# Side-chain swaps in a minibinder against a bacterial DUF4242 protein

The target was a bacterial DUF4242 domain-containing protein: MPKYLGVYTTACLTRKQLENLVKQLLTDEGEVRCEKAYASTVAGQLVCLFSSPSKEAMDDYQKRHGLVPEHFWRIDLETHDGELVAV

The starting design was a 90-residue minibinder: SDKEIKRRLYRQMLEMLEIMEKGFGAVDPDVGRFGKNLKKLFLAGPEEAERGSVERVRRRKERLKKYFRKLIRKYAPKLKKKGIKAEIPQ

Predicted starting complex, target first:
Amino acid sequence: MPKYLGVYTTACLTRKQLENLVKQLLTDEGEVRCEKAYASTVAGQLVCLFSSPSKEAMDDYQKRHGLVPEHFWRIDLETHDGELVAV
Amino acid sequence: SDKEIKRRLYRQMLEMLEIMEKGFGAVDPDVGRFGKNLKKLFLAGPEEAERGSVERVRRRKERLKKYFRKLIRKYAPKLKKKGIKAEIPQ
Repeated sequence: MPKYLGVYTTACLTRKQLENLVKQLLTDEGEVRCEKAYASTVAGQLVCLFSSPSKEAMDDYQKRHGLVPEHFWRIDLETHDGELVAV
Repeated sequence: SDKEIKRRLYRQMLEMLEIMEKGFGAVDPDVGRFGKNLKKLFLAGPEEAERGSVERVRRRKERLKKYFRKLIRKYAPKLKKKGIKAEIPQ
């Protein structure tokens, strides 16, 4: 299944508000799965890795959750057993 | 006092969110909705928006300000064309 990476500002969200947002992303019941999320409260950035059947599904997911990406990429390579391989 | 400083920072953040909703929202509906949603959170829970030390509240304002500057850079031509002013509040 295709993978996508989104980079988002946390803007002025508090820690609690960010935690609630991430919980919402991780528990979505649709066809997009948030596999991992990383945040830097110092940098004010949230980075998410998604599994999704299409770009269109990602667009709908991002709108449904109020996400406005600063960067958004299809991911086609990842590490596996110490090597960079096709996703 | 720290409470007064945090209240001022809160009001400054609300002003930026208003500009995001109405100003940048005129050229990018997704940014407009983001500003509207953040504003709703701030209005519904001012105690949460002011949670933490003065330094933590100021850091949240600076993150919003950093994003706001990116929006200014991205949309300045379109805003000027439409006669919309979007400046960081004093």

The site took in the target's loop from Ala11 to Thr14, the helix after it, and the stretch from Lys63 to Glu70. All structures and effects on binding were computed, not measured. Each mutant was made from the best design so far, called the parent.

## Aspartate in place of Glu48

Binder Glu48, in helix 3, hydrogen-bonded to the target's Thr14 and lay against Lys16 and Gln17. With aspartate introduced, the predicted verdict was severe impairment.

Asp48 kept only the Lys16 contact. Shorter by a methylene, it probably could not reach the threonine in this design.

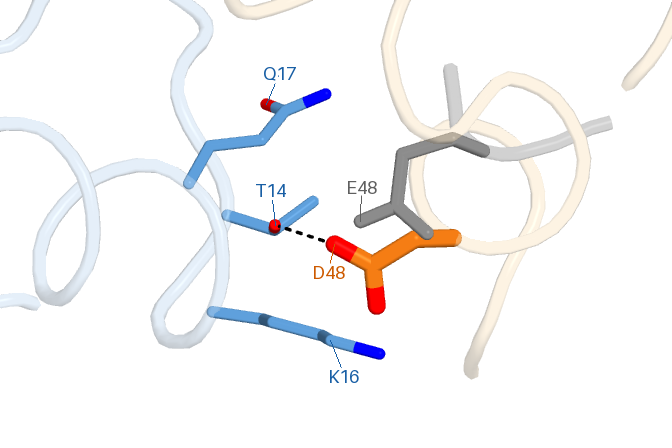
Aspartate in place of Glu48 near target Thr14, Lys16 and Gln17, with the old side chain gray, the new one orange and target residues blue. Here and below, any dashes link polar atoms that lie close in one sampled model; the text follows the consensus of the predictions, so the two can differ.

## Valine in place of Asp30

Binder Asp30, in helix 2, only grazed the target's Lys63 and Val68. Upon the swap to valine, the complex was predicted to form far less readily.

No reliable pose emerged, so contacts offered no explanation. Valine branches close to the backbone and may have unsettled the helix.

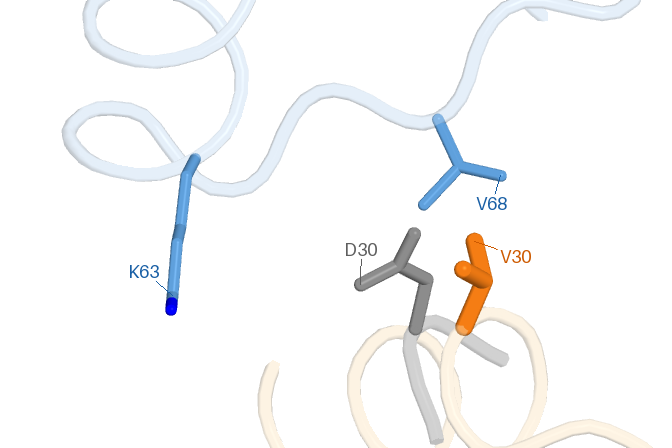
Valine in place of Asp30, with target Lys63 and Val68.

## Phenylalanine in place of Leu41, arginine in place of Tyr67

Binder Leu41, in helix 2, brushed target Leu13 and Gln17, while Tyr67, in helix 4, rested on target Thr9. Under these swaps, the modelled interface became weaker.

Phe41 met target Leu13, Asn20, Leu21 and Gln24, and Arg67 added a salt bridge to target Glu70. Binder Arg63 lost a hydrogen bond to the target backbone, but the mostly richer contacts did not explain the decline.

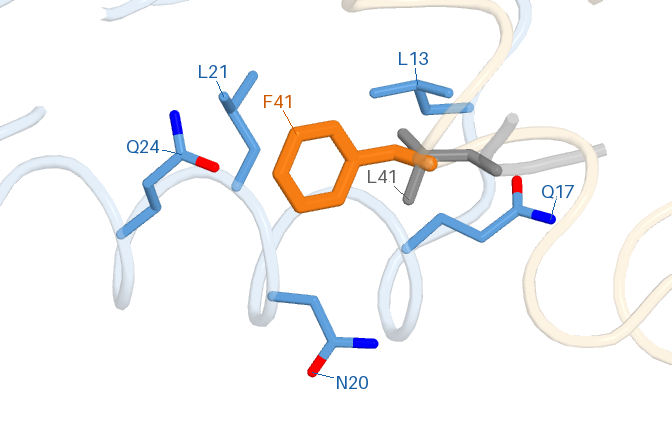
Phenylalanine in place of Leu41 near target Leu13, Asn20, Leu21 and Gln24, with the old binder laid onto the new pose.

## Methionine in place of Leu17, tryptophan in place of Arg33

Binder Leu17, in helix 1, touched target Cys12, and Arg33, in helix 2, sat near the similarly charged target Lys63. Incorporating methionine and tryptophan sharply reduced predicted affinity.

The mutant could not be placed with confidence, and neither swap could be blamed alone.

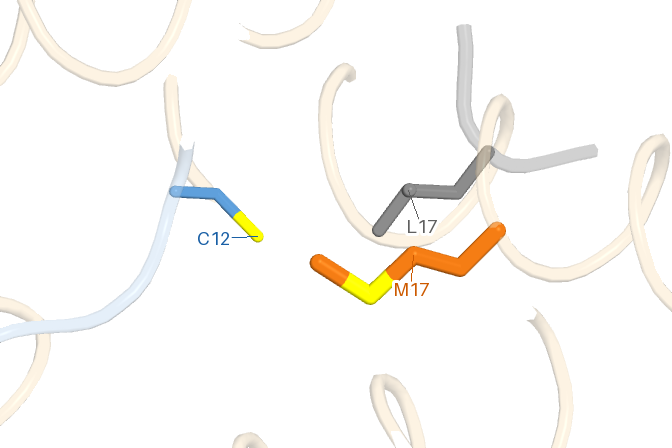
Methionine in place of Leu17, with target Cys12.

## Phenylalanine in place of Leu64

Binder Leu64, in helix 4, also leaned on target Cys12. Predicted affinity after the swap stood above the parent's, and Phe64 was carried forward.

The ring covered target Ala11 as well as Cys12, and binder Met13 and Phe34 gained contacts. Fuller nonpolar packing apparently outweighed the hydrogen bonds that binder Arg63 lost to the loop's backbone.

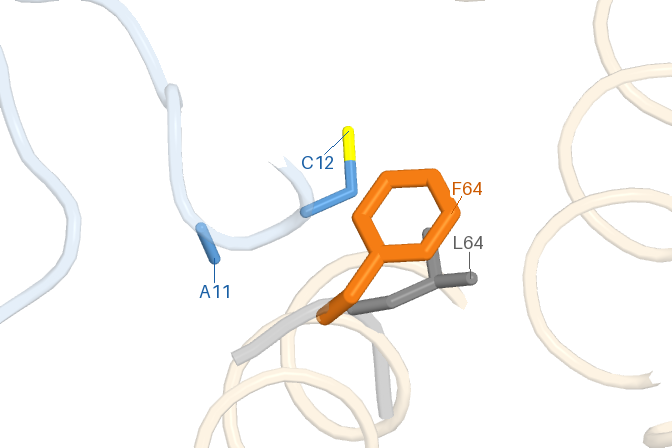
Phenylalanine in place of Leu64, with target Ala11 and Cys12.

## Leucine in place of Asn37

Binder Asn37, in helix 2, hydrogen-bonded to the backbone of target His65 and Gly66. With leucine introduced, the computed verdict was improvement, and this mutant became the parent.

Leu37 nestled against target Leu21 and Leu67. Burying those greasy side chains was probably worth more than hydrogen bonds that water could also supply.

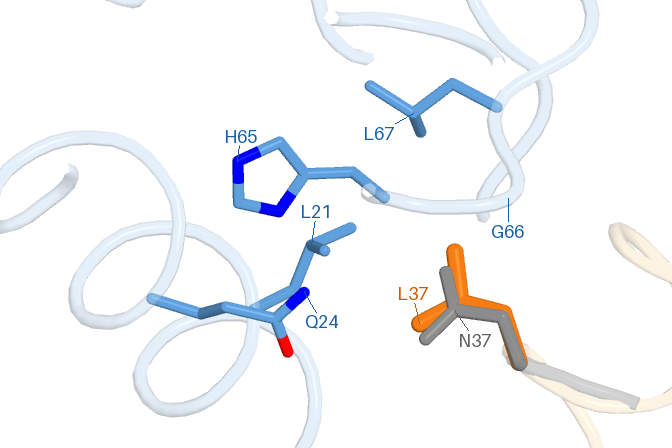
Leucine in place of Asn37, with target Leu21, His65, Gly66 and Leu67.

## Tyrosine in place of Gly45

Gly45, in a binder loop, scarcely reached target Gln17. Upon the swap to tyrosine, the modelled complex formed about as readily, and the parent stayed.

Tyr45 lay against target Lys16 and hydrogen-bonded to Asn20. Those gains may have been offset by the loss of glycine's backbone freedom.

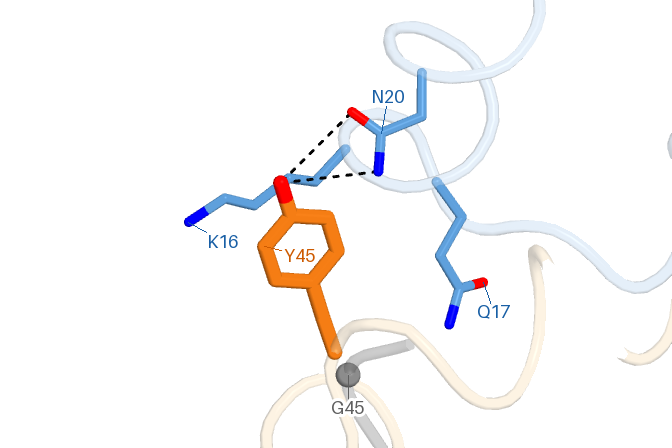
Tyrosine in place of Gly45, with target Lys16, Gln17 and Asn20.

## Histidine in place of Arg60

Binder Arg60, in helix 4, rested on target Thr14. Under the swap to histidine, the predicted interface weakened.

His60 only skimmed target Ala11, Leu13 and Thr14, suggesting that arginine's length was needed to reach the loop.

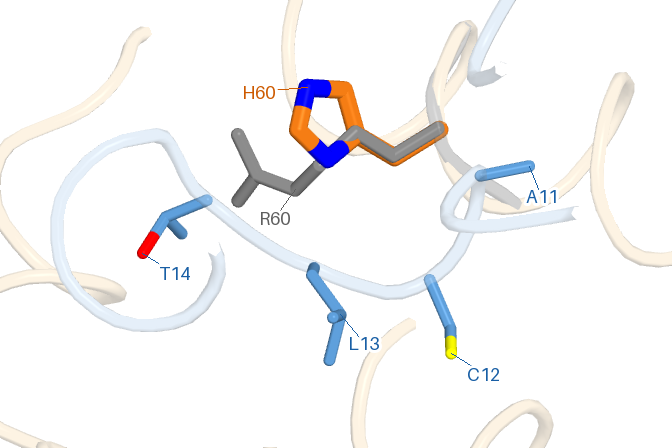
Histidine in place of Arg60, with target Ala11 through Thr14.

## Asparagine in place of Leu37, alanine in place of Val57

Binder Leu37 touched target Leu21 and Leu67, whereas Val57, in helix 4, had no lasting target contact. Incorporating both swaps reduced expected affinity.

Asn37 regained its hydrogen bonds and gave up the leucine contacts. That fitted the earlier preference for leucine, though Ala57 may have contributed.

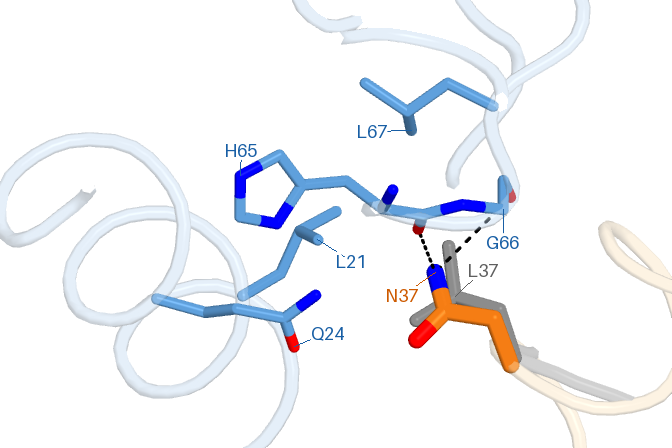
Asparagine in place of Leu37, with target Leu21, His65, Gly66 and Leu67.

## Tyrosine in place of Gly45, glutamate in place of Gly52

Of these binder loop glycines, Gly45 grazed target Gln17 and Gly52 made no consistent contact. Predicted affinity after both swaps stood above the parent's, and both were kept.

Tyr45 lay along target Lys16 and Gln17, while Glu52 just brushed target Thr14. Binder Ala44 and Arg60 gained hydrogen bonds to target Gln17 and the Cys12 backbone, respectively. Since tyrosine alone had changed little, Glu52 seemed to tip the balance, perhaps by settling the loop, but it was never tried without Tyr45.

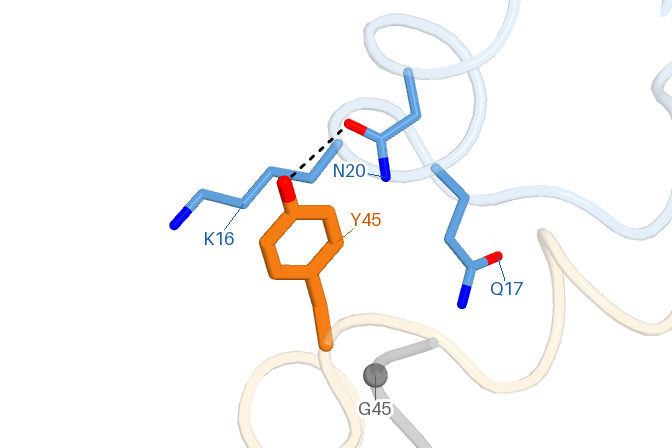
Tyrosine in place of Gly45, beside target Lys16, Gln17 and Asn20.

## Alanine in place of Leu38

Binder Leu38, in helix 2, pressed on target Cys12. With alanine introduced, the predicted verdict was a large impairment.

Ala38 made only glancing contact with target Leu13, and binder Phe34 and Leu37 both lost target Leu67. The small side chain probably left a hollow that loosened the surrounding packing.

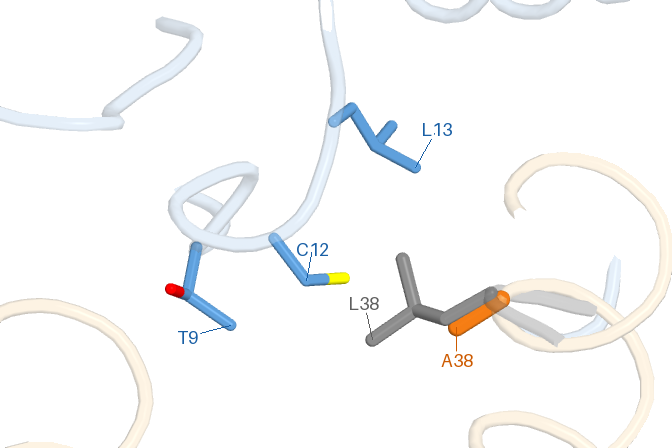
Alanine in place of Leu38, with target Thr9, Cys12 and Leu13.

## Aspartate in place of Glu48, on a later parent

Binder Glu48 still hydrogen-bonded to target Thr14 and touched Lys16. Upon shortening it to aspartate, the complex was predicted to form about as readily, and Glu48 stayed.

This time Asp48 made a salt bridge with target Lys16, and the backbone of binder Leu41 bonded to target Gln17. These contacts, or the swaps adopted in between, may have cushioned a change that had been costly before.

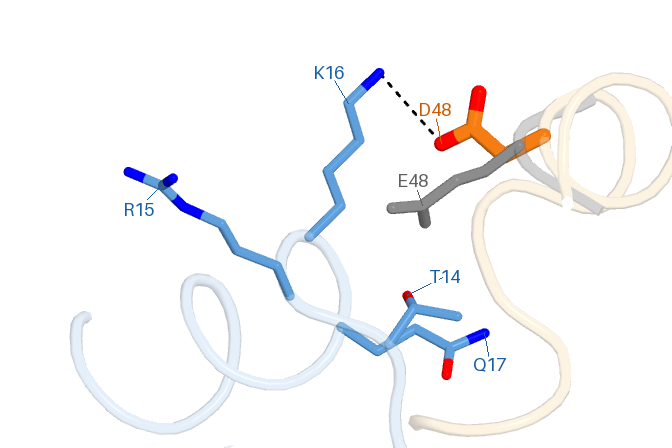
Aspartate in place of Glu48, with target Thr14 through Gln17.

## Arginine in place of Lys40, glutamate in place of Lys81

Neither binder lysine, in helices 2 and 4 respectively, steadily touched the target. Under these swaps, the modelled interface became neither clearly stronger nor weaker, so the parent was retained.

Arg40 hydrogen-bonded to target Gln24, while Glu81 stayed out of contact. The new bond probably gained little over bonding to water.

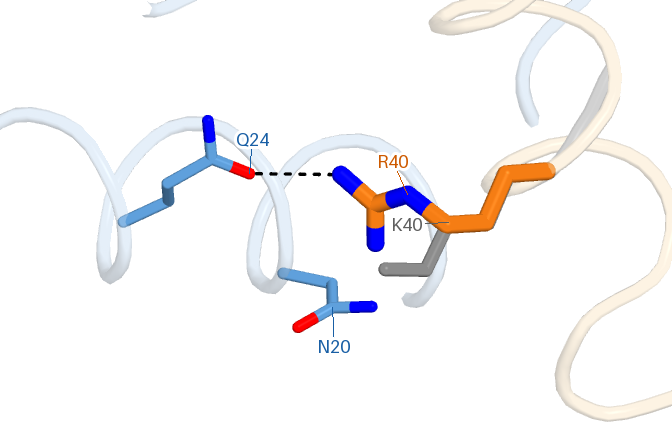
Arginine in place of Lys40, with target Asn20 and Gln24.

## Alanine in place of Asp30

Binder Asp30 still sat at the fringe of target Lys63 and Val68. Incorporating alanine left predicted affinity essentially unaltered, and the swap was not kept.

Ala30 grazed Val68, and binder Arg33 no longer crowded target Lys63. The acid thus looked dispensable, hinting that valine's trouble had been its shape, although the parents differed.

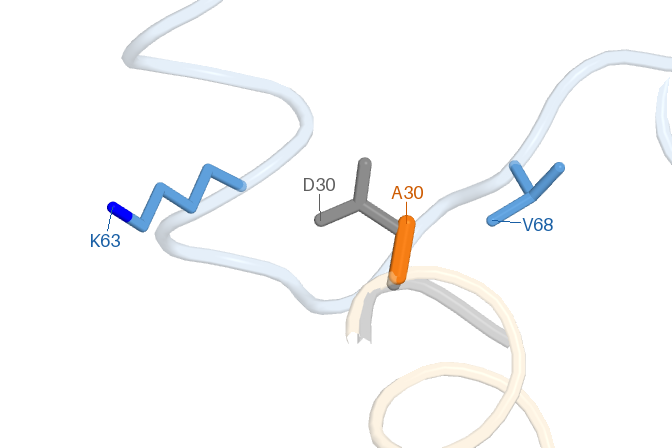
Alanine in place of Asp30, with target Lys63 and Val68.

## Leucine in place of Met13, arginine in place of Tyr67

Binder Met13, in helix 1, touched target Cys12, and Tyr67 lay on target Thr9 and Glu70. With both swaps introduced, the computed verdict was heavy impairment.

Leu13 still reached Cys12, and Arg67 added a hydrogen bond to target Gln45 and a salt bridge to Glu70. However, binder Leu17 and Phe42 came off Cys12, and Leu37 off target Leu67. Disturbed packing was the likely cost, though either swap could have caused it.

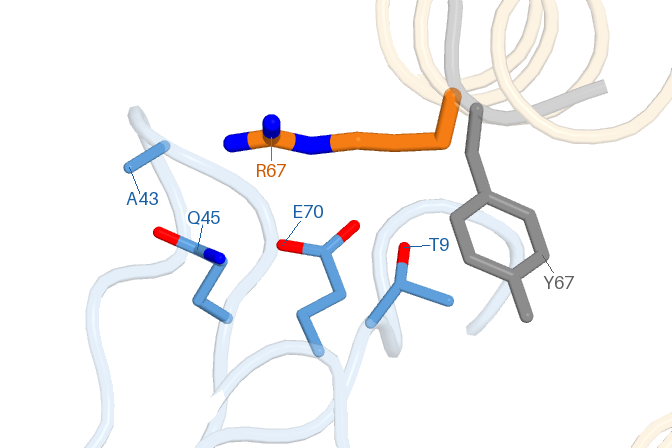
Arginine in place of Tyr67, with target Thr9, Gln45 and Glu70.

## Phenylalanine in place of Arg33, asparagine in place of Arg60

Binder Arg33 lay against target Lys63, while Arg60 hydrogen-bonded to the target's Cys12 backbone and touched Leu13 and Thr14. Upon both swaps, the complex was expected to form much less readily.

No trustworthy pose was found. Lost reach at position 60 would fit the histidine result, but both mutants with an aromatic residue at 33 also lacked a reliable pose, so the cause remained open.

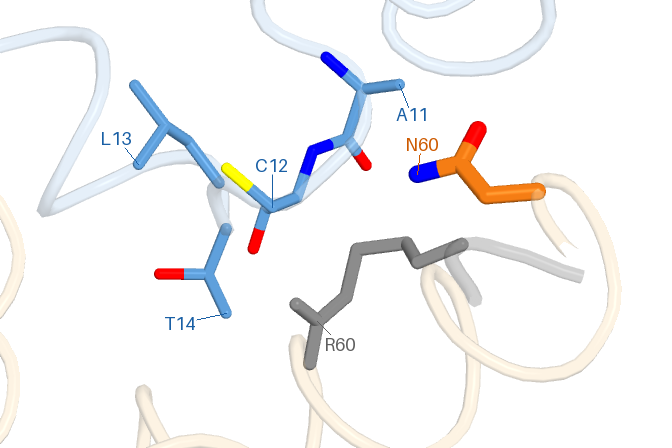
Asparagine in place of Arg60 near target Ala11 through Thr14, with the mutant laid onto the parent's pose.

## Leucine in place of Phe64

Binder Phe64 covered target Ala11 and Cys12. Predicted affinity after restoring leucine stood below the parent's.

Leu64 reached only Cys12, and binder Arg60 slipped off target Thr14. The larger ring again seemed the better fit for this loop.

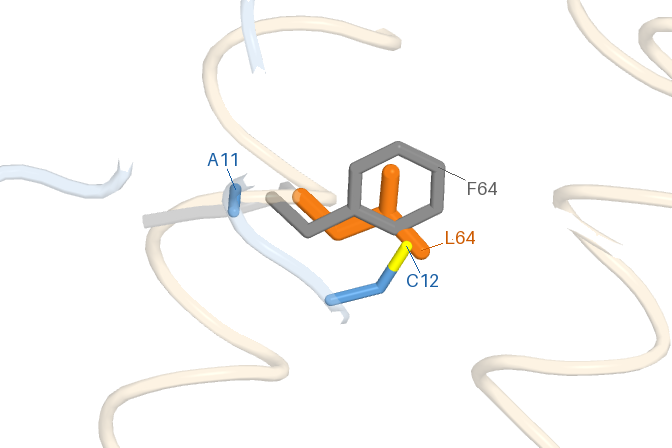
Leucine in place of Phe64, with target Ala11 and Cys12.

## The final design: Leu37, Tyr45, Glu52 and Phe64

The best design carried these four swaps and was predicted to bind far better than the start, with a confidently modelled interface.

Its sequence was: SDKEIKRRLYRQMLEMLEIMEKGFGAVDPDVGRFGKLLKKLFLAYPEEAERESVERVRRRKERFKKYFRKLIRKYAPKLKKKGIKAEIPQ

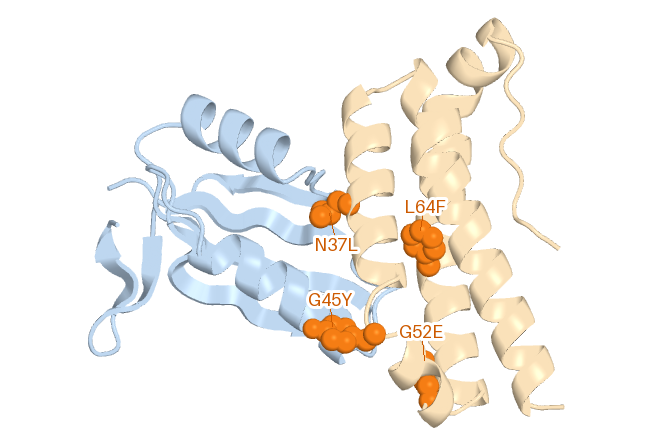
The final complex, with the target pale blue, the binder pale orange and side chains that differ from the start as orange spheres.

## What this target wants from a binder

The predictions favored a well-filled nonpolar enclosure for target Cys12, built from binder Met13, Leu17, Leu38, Phe42 and Phe64. Leucine far outdid alanine at 38, and phenylalanine beat leucine at 64. Next door, binder Phe34 and Leu37 covered target Leu67, with a hydrophobic side chain preferred at 37.

Around that core, they favored long polar side chains reaching the target's loop: arginine at binder position 60 and, at least in the starting design, glutamate at 48. Binder Tyr45 helped when accompanied by Glu52.

They argued against shrinking the core residues or putting valine at binder position 30. Aromatics at 33 and arginine at 67 were suspect too, though tried only alongside other swaps. Extra hydrogen bonds and salt bridges did not reliably improve predicted binding, least of all when nonpolar packing was lost.